# Mutating a nanobody against a Flavobacteriaceae RNA-binding protein

The target was an RNA-binding protein from unclassified Flavobacteriaceae, possibly a single domain of it.

Target sequence: MSDEAKKIKSILGEFISKNALTDGIDSARIQESWRELMGENIDAYTKKISLQQDILVVKLTSSILRQELSYGKDKIIEMINESLGKDKVRDIRFV

Starting nanobody, numbered sequentially along the chain: DVQLVESGGGLVQPGGSLRLSCAASESTLSKHSTAWYRQGPGEQRELVAVIFGAGGTIYADSVKGRFTISRDNAKNMVYLLMSNLRPEDTAVYYCNRPGYTPWGQGTQVTVSS

The two are predicted to dock like this:
Amino acid sequence: MSDEAKKIKSILGEFISKNALTDGIDSARIQESWRELMGENIDAYTKKISLQQDILVVKLTSSILRQELSYGKDKIIEMINESLGKDKVRDIRFV
Amino acid sequence: DVQLVESGGGLVQPGGSLRLSCAASESTLSKHSTAWYRQGPGEQRELVAVIFGAGGTIYADSVKGRFTISRDNAKNMVYLLMSNLRPEDTAVYYCNRPGYTPWGQGTQVTVSS
Repeated sequence: MSDEAKKIKSILGEFISKNALTDGIDSARIQESWRELMGENIDAYTKKISLQQDILVVKLTSSILRQELSYGKDKIIEMINESLGKDKVRDIRFV
Repeated sequence: DVQLVESGGGLVQPGGSLRLSCAASESTLSKHSTAWYRQGPGEQRELVAVIFGAGGTIYADSVKGRFTISRDNAKNMVYLLMSNLRPEDTAVYYCNRPGYTPWGQGTQVTVSS
């Protein structure tokens, strides 16, 4: 592999790693914020939280809780984005 | 799990006010979400208000602007202040943690002239 090709590959790898790290940090901060914002009881019913671009997918083990939290999506989004300090989450999907 | 005990219900005239209390047996309210629910005669239980662990609140549309949920962590109490009460607010009111299925006895609120 030429020296120029090695340099290009290194630059691309660094760019990809930085973007993946930023997304990973946002996802981890949301997961930590979720427990603090919502409380330990809601967190105990939360099986998985994943950030798909600007949509937060929250898997809950309780169908009752899915229905109740869906009622307050806008407020929950506001709470999460305030905790992040930026408008990252646009919508929440409870599954 | 903490026990939550409802109180403060009673008979009140339309347009009146009443404050319900939800007593926790332990100092855990600041770590958990708590909610008020109600069940009217022949109806299914419905969500009225939630206060989340960090203090954010949500309300059912039917009570927004009239009811206020609040928390006093020092007293281990969650309150529901009900204002401008209507006959359709007549129900047994329960406090519970969102998603938790065991229910207490509740407290009866009757709005009648």

Every structure and outcome described here comes from computation, and none was measured.

## 1. Tyr59Arg/Thr101Gln

For the binder carrying Tyr59Arg/Thr101Gln, predicted association with the target was on par with the baseline, the starting design. Tyr59 in CDR2 had only grazed target Tyr71, and Thr101 in CDR3 had only grazed target Ile64. Neither replacement found a steady partner. These peripheral positions seemed to have little to lose, and the mutations were not kept.

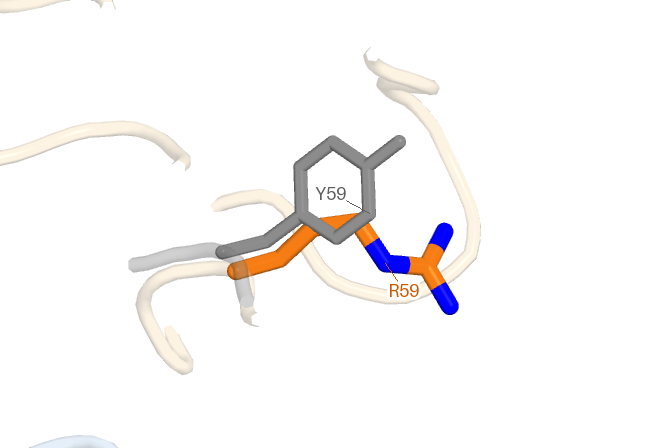
Tyr59Arg, with the old side chain gray and the new one orange; target residues, blue in the close-ups, are too distant to appear here. In every panel, a dashed line is a polar contact in that particular model; only those that persist from model to model count as bonds in the text.

## 2. His32Tyr

Bearing His32Tyr, the binder was predicted to bind with about the same strength. The CDR1 histidine lay against target Glu40 and Asn41, and tyrosine did likewise. One polar aromatic ring stood in for another without adding an interaction, and the baseline kept its histidine.

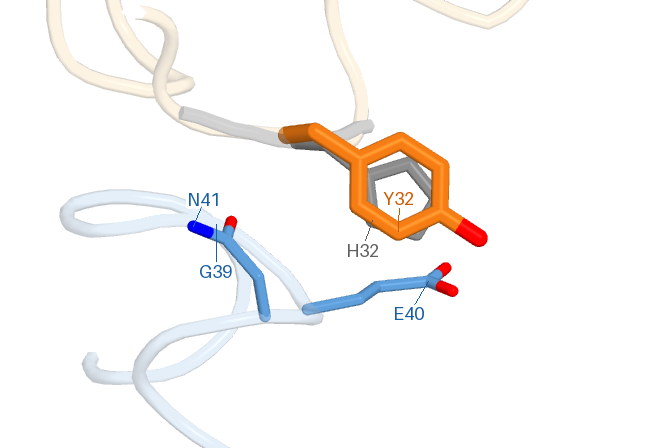
His32Tyr beside target Gly39, Glu40 and Asn41.

## 3. Gly53Ala

Gly53Ala yielded a binder predicted to grip the target more firmly, and it became the baseline. Gly53 in CDR2 had made backbone-to-backbone hydrogen bonds with target Leu37 and Met38, at the end of a helix. Alanine gave these up and only brushed the target from Glu36 to Gly39, so the contacts did not explain the gain. A methyl group restricts backbone freedom and may have steadied the loop, but that is conjecture.

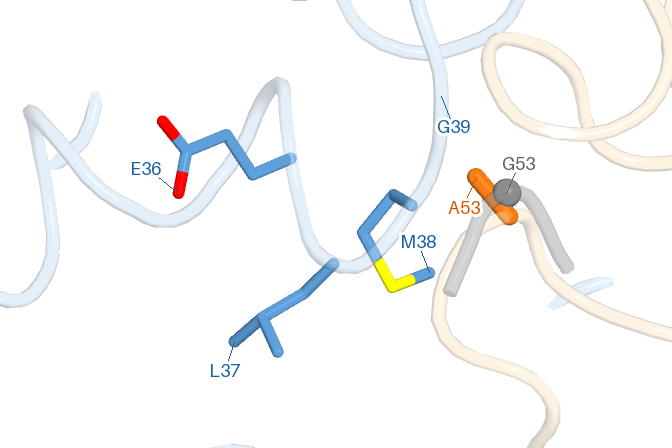
Gly53Ala beside target Glu36, Leu37, Met38 and Gly39.

## 4. Ile58Val/Tyr100Phe

Introducing Ile58Val/Tyr100Phe left predicted binding essentially intact. Ile58 in CDR2 rested on target Gly72 and Lys75, and valine held both while adding Tyr71. In CDR3, phenylalanine skimmed target Tyr45 as tyrosine had. Binder Phe52 meanwhile traded target Ile42 and Leu69 for Lys75. Both mutations preserved the character of the side chain, which probably explains why they were tolerated. Neither was carried forward.

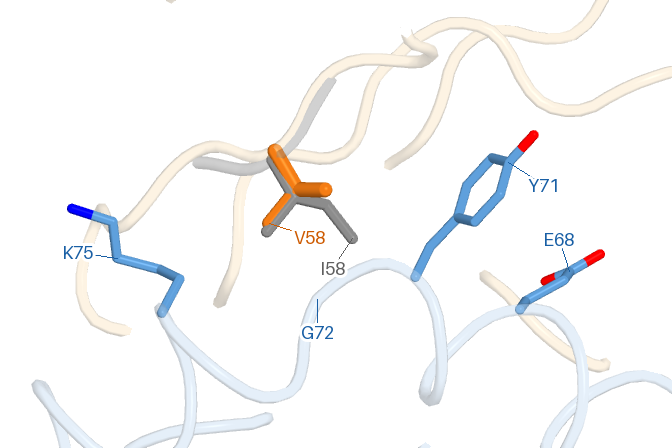
Ile58Val with target Glu68, Tyr71, Gly72 and Lys75.

## 5. Ile58Asn

Owing to Ile58Asn, the modelled complex weakened greatly. Where isoleucine had sat snugly on target Gly72 and Lys75, asparagine made only glancing contact with them and Tyr71, and binder Phe52 lost target Leu69. A glycine leaves an exposed patch on a helix, and the stem of a lysine is hydrocarbon. Such a surface plausibly suits isoleucine or valine, while offering little to repay an amide for shedding water. Ile58 stayed.

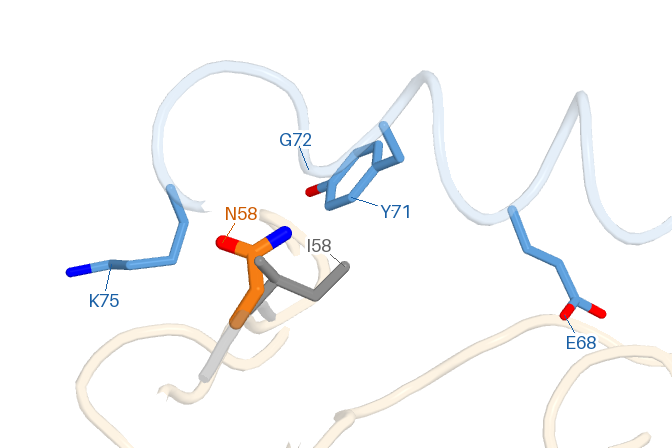
Ile58Asn with target Glu68, Tyr71, Gly72 and Lys75.

## 6. Lys31Arg

With Lys31Arg, computed association was level with the baseline. Lys31 in CDR1 leaned on target Glu40 and shared a backbone-to-backbone hydrogen bond with it. Arginine kept both interactions and added a salt bridge to the same glutamate. Ion pairs near solvent often gain little over the hydration they replace, which may be why this one brought no clear benefit. Lysine was retained.

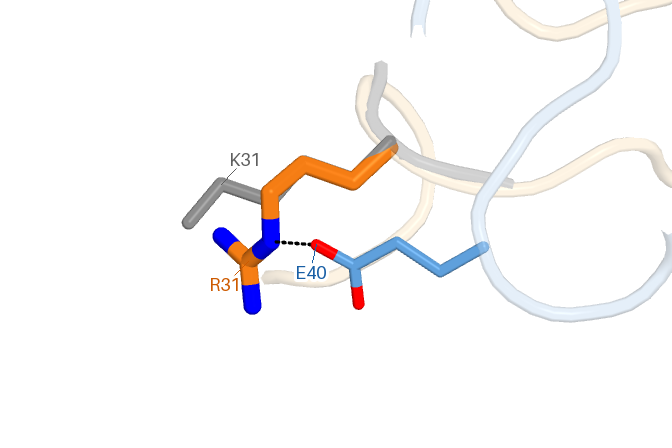
Lys31Arg next to target Glu40.

## 7. Phe52Trp/Gly56Leu

Bearing Phe52Trp/Gly56Leu, the binder was predicted to bind far less strongly. Phe52 in CDR2 occupied a hydrophobic patch between target helices, centered on Met38, Ile76 and Met79. Tryptophan kept Met38, Leu69 and Ile76 and reached Leu37 and Gly72, but let go of Ile42 and Met79. Gly56, also in CDR2, had hardly met the target, whereas leucine pressed on its Leu37, Lys75 and Met79. Binder Ile58 picked up target Tyr71 as well.

The added bulk may have spoiled the fit despite the new contacts, though either mutation could have been responsible. Both were discarded.

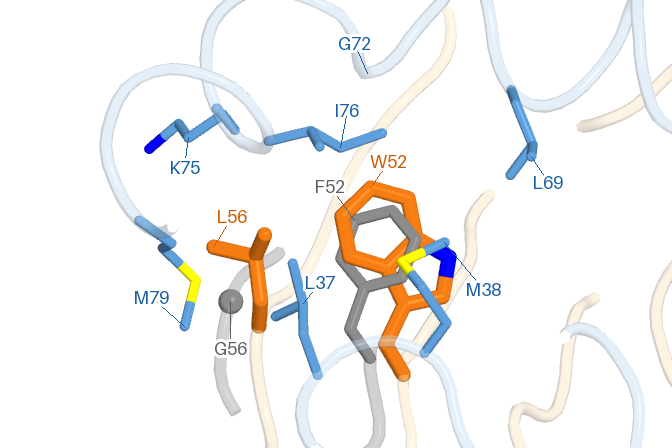
Phe52Trp/Gly56Leu among target Leu37, Met38, Leu69, Gly72, Lys75, Ile76 and Met79.

## 8. Ser33Thr/Pro98Leu

Ser33Thr/Pro98Leu gave a firmer predicted grip and became the baseline. In CDR1, threonine reproduced serine's interactions: a hydrogen bond to the backbone of target Met38, a backbone hydrogen bond to Asn41 and packing on Ile42. In CDR3, Pro98 had merely skirted the target. Leucine settled against its Leu65, Glu68 and Leu69 and made a backbone hydrogen bond to Asn41. Binder Phe52 exchanged target Ile42 for Lys75.

Leucine offers both a larger hydrophobic surface and the backbone NH that proline lacks. That makes it a plausible source of the gain, but neither mutation was tested alone.

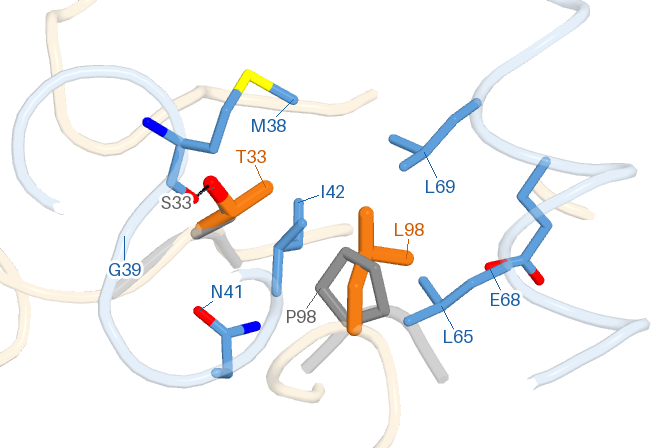
Ser33Thr/Pro98Leu with target Met38, Asn41, Ile42, Leu65, Glu68 and Leu69.

## 9. Phe52Thr/Ala54Gly

Introducing Phe52Thr/Ala54Gly lowered predicted binding sharply. Phe52 had been covering target Met38, Lys75, Ile76 and Met79, while Ala54 in CDR2 rested on Leu37 and hydrogen-bonded to it, backbone to backbone. The mutant could not be placed reliably on the target, so its contacts could not be interpreted. A small polar threonine would presumably leave the hydrophobic patch unfilled, and glycine might loosen the loop. The pair was dropped.

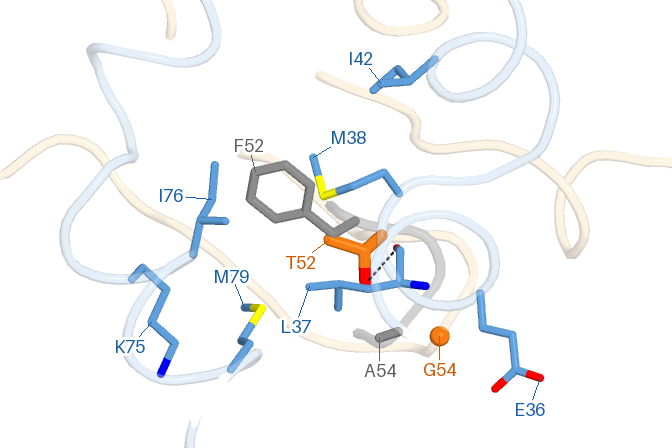
Phe52Thr/Ala54Gly with target Leu37, Met38, Ile42, Lys75, Ile76 and Met79.

## 10. His32Tyr/Gly99His

Owing to His32Tyr/Gly99His, the modelled complex strengthened, and this mutant became the baseline. His32 had by now been resting only on target Asn41, whereas tyrosine covered Glu40 too and hydrogen-bonded to it. Gly99 in CDR3 had lightly touched target Tyr45 and Leu65. Histidine packed on Ile64, hydrogen-bonded to Glu68 and made a backbone hydrogen bond to Tyr45. Elsewhere, binder Phe52 regained target Ile42, binder Tyr100 met target Ala44, and the backbone hydrogen bond to target Asn41 passed from binder Leu98 to Arg97.

Both new rings can donate a hydrogen bond, which suits these glutamates. His32Tyr alone had been neutral, hinting at a role for His99, but the background had since changed and the credit could not be divided.

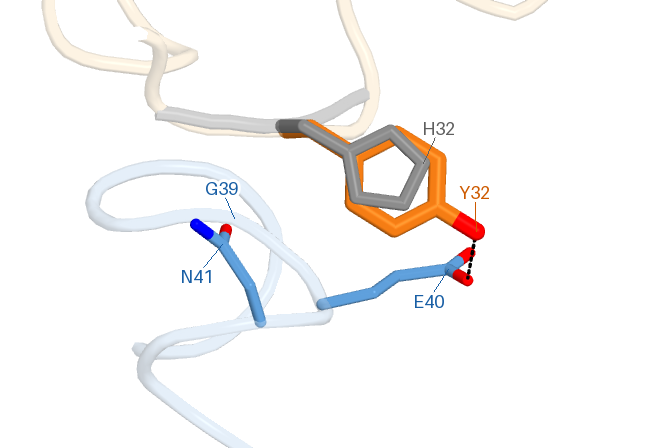
His32Tyr in the double mutant, beside target Gly39, Glu40 and Asn41.

## 11. Tyr32His/Phe52Trp

For the binder carrying Tyr32His/Phe52Trp, predicted association was strongly disfavored relative to the baseline. Histidine still lay on target Glu40 and Asn41 but lacked tyrosine's hydrogen bond to Glu40. Tryptophan kept phenylalanine's partners except target Lys75, and binder Ile58 gained target Tyr71. These modest changes hardly accounted for so large a drop. This was the second poor result involving Trp52, which raised the suspicion that the larger ring fitted badly. The baseline stood.

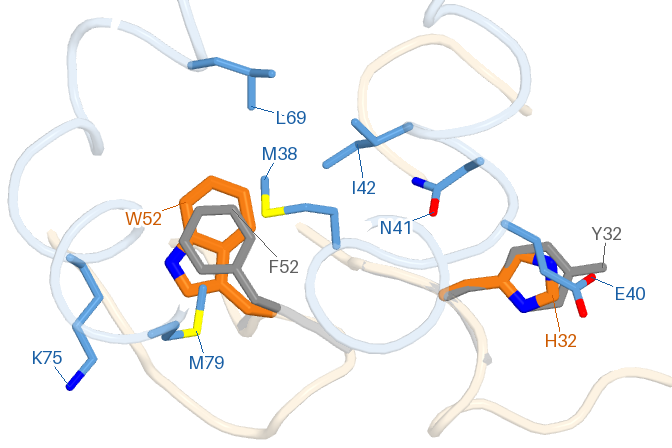
Tyr32His/Phe52Trp with target Met38, Glu40, Asn41, Ile42, Leu69, Lys75 and Met79.

## 12. Tyr32Ile/Ala53Ile

Bearing Tyr32Ile/Ala53Ile, the binder was expected to bind much more weakly. Ile32 lost tyrosine's hold on target Glu40 and scarcely reached Asn41. Ala53 had been nestled against target Met38, but isoleucine lay on Glu36 and Gly39 instead. Binder Ala54 lost its backbone hydrogen bond to target Leu37, and Phe52 lost target Lys75.

CDR3 also adjusted: His99 gained packing on target Tyr45 and a hydrogen bond to Ser62, and Leu98 took back the Asn41 bond from Arg97. A branched side chain at 53 may have pushed CDR2 off the helix end, although losing the ring at 32 could have mattered as much. Neither mutation was kept.

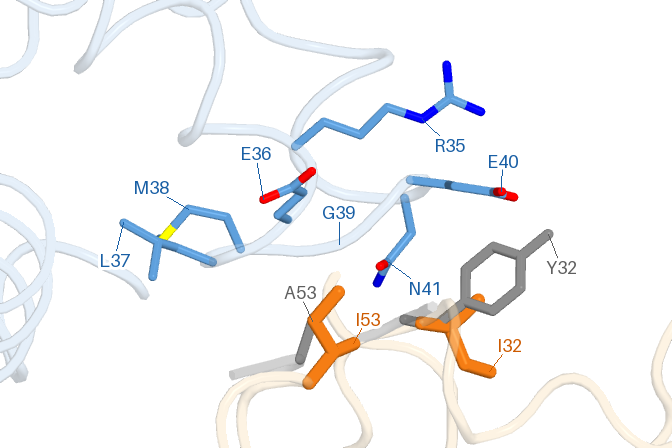
Tyr32Ile/Ala53Ile along the target from Arg35 to Asn41.

## 13. Lys31Leu/Thr33Tyr

Lys31Leu/Thr33Tyr yielded a binder with a far looser predicted grip. Leucine preserved lysine's contacts with target Glu40, though without the complementary charge. Tyr33 kept the interactions with target Asn41 and Ile42 but gave up threonine's hydrogen bond to the Met38 backbone, bonding to Glu68 instead.

Binder Tyr32 lost its hydrogen bond to target Glu40, Phe52 lost target Lys75, and Arg97 no longer packed on target Asn41. A backbone bond from binder Ala53 to target Met38 and contact between binder Ile58 and target Tyr71 did not compensate. A large ring where serine and threonine had fitted may have disturbed its neighbors, but its effect was not isolated. The mutant was set aside.

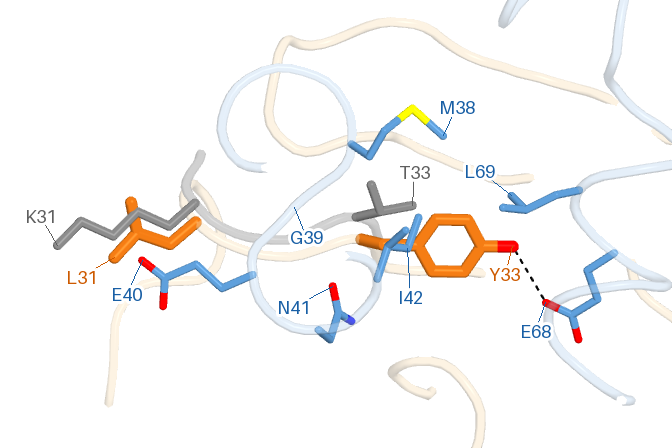
Lys31Leu/Thr33Tyr with target Met38, Glu40, Asn41, Ile42, Glu68 and Leu69.

## 14. Phe52Trp/Tyr100Val

Introducing Phe52Trp/Tyr100Val cut predicted binding severely. Tryptophan again missed target Lys75, and binder Ile58 again picked up target Tyr71. Tyr100 had come to lie across target Asn41, Ala44 and Tyr45, whereas valine only brushed Asn41. Next door, binder His99 lost its hydrogen bonds to target Tyr45 and Glu68, suggesting that the ring at 100 helped to position CDR3. With Trp52 also present, valine's share of the loss was uncertain. The baseline was unchanged.

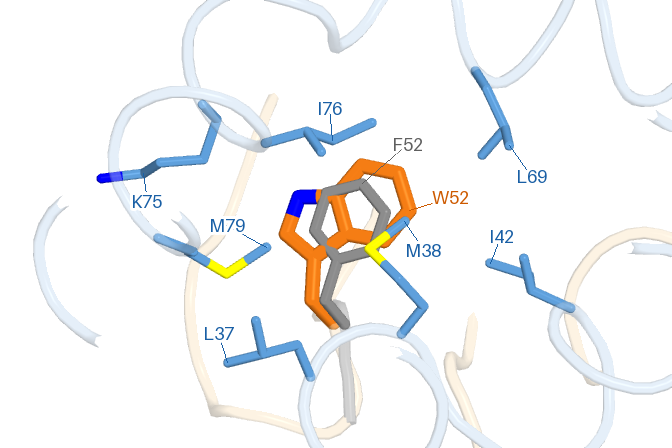
Phe52Trp among target Leu37, Met38, Ile42, Leu69, Lys75, Ile76 and Met79.

## 15. Ile58Gln/Leu98Gln

Owing to Ile58Gln/Leu98Gln, the modelled complex became much weaker. Ile58 had rested on target Gly72 and Lys75, and Leu98 on target Ile42 and Leu65. Gln58 found no lasting contact, and Gln98 only grazed target Glu68. The binder shifted on the target, with its Phe52 losing target Ile42, Leu69 and Lys75. Polar amides probably could not replace these hydrophobic supports, in keeping with Ile58Asn, though the pair did not establish the cost of Gln98 alone. Both were rejected.

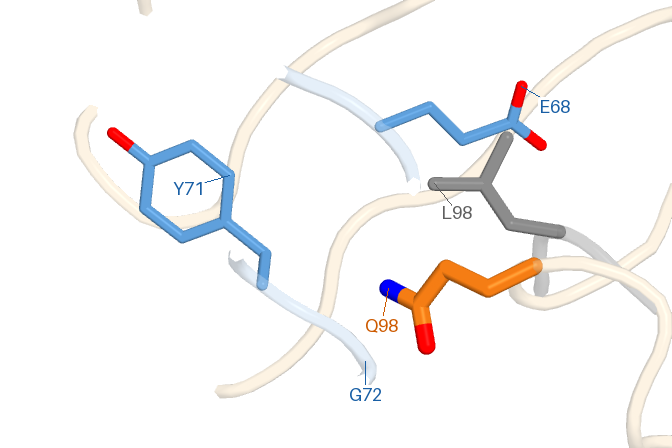
Leu98Gln near target Glu68, Tyr71 and Gly72, with the old binder overlaid on the new pose.

## 16. Lys31Leu/Phe52Val

With Lys31Leu/Phe52Val, predicted association was disfavored relative to the baseline. Leu31 kept the backbone hydrogen bond to target Glu40 but no longer packed against it. Val52 held target Met38 and Met79 while losing Ile42, Leu69, Lys75 and Ile76, and binder Arg97 lost its packing on target Asn41. Valine was apparently too short to span the patch, although Leu31 may have contributed. The drop was milder than with Lys31Leu/Thr33Tyr, which indirectly implicated Tyr33 in that earlier loss. Neither mutation was adopted.

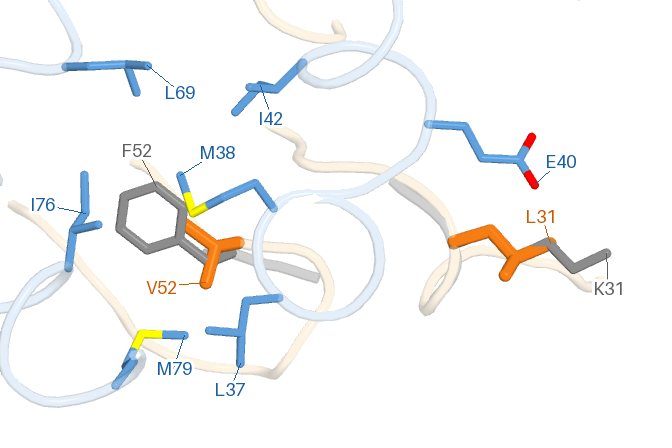
Lys31Leu/Phe52Val with target Leu37, Met38, Glu40, Ile42, Leu69, Ile76 and Met79.

## What the target favors

The best design was mutant 10, which carried His32Tyr/Ser33Thr/Gly53Ala/Pro98Leu/Gly99His. It had a confidently modelled interface and was predicted to bind far better than the starting nanobody.

Final sequence: DVQLVESGGGLVQPGGSLRLSCAASESTLSKYTTAWYRQGPGEQRELVAVIFAAGGTIYADSVKGRFTISRDNAKNMVYLLMSNLRPEDTAVYYCNRLHYTPWGQGTQVTVSS

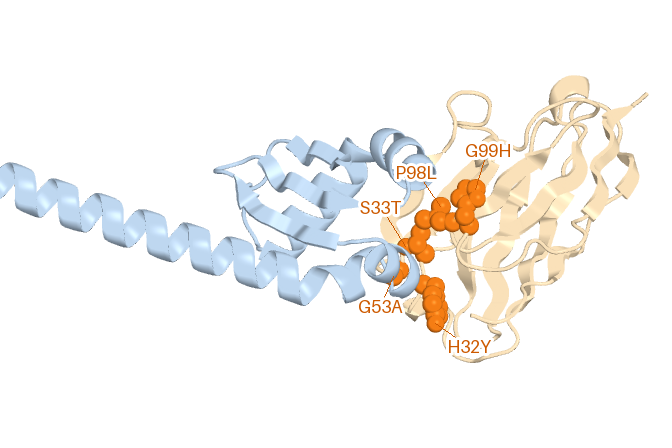
The final complex, with the target pale blue, the binder pale orange and the side chains that differ from the start as orange spheres.

The predictions favor a hydrophobic center of the right size. Binder Phe52 spanned target Met38, Ile42, Leu69, Lys75, Ile76 and Met79, and every mutant that replaced it fared worse, though always with a second mutation. Beside it, they favor isoleucine or valine at binder position 58, over target Gly72 and Lys75, and leucine at 98, against target Ile42 and Leu65.

Around target Leu37 to Ile42, they favor compact residues that allow backbone hydrogen bonding: threonine or serine at binder position 33 and alanine at 53 and 54. At the polar rim, the preferred design had binder Tyr32 on target Glu40, His99 on target Ile64 and Glu68, and Tyr100 over target Ala44 and Tyr45. Lysine and arginine served equally at 31. The binder's framework also took part, unmutated, with Tyr37 and Leu47 on target Glu68 and Asp61 hydrogen-bonded to target Tyr71.

The clearest single thing to avoid is a polar amide at binder position 58. The paired mutations also argue against resizing Phe52, adding bulk at 33 or 53, making 98 polar, or removing the rings at 32 and 100. An extra contact or salt bridge was no guarantee of better predicted binding.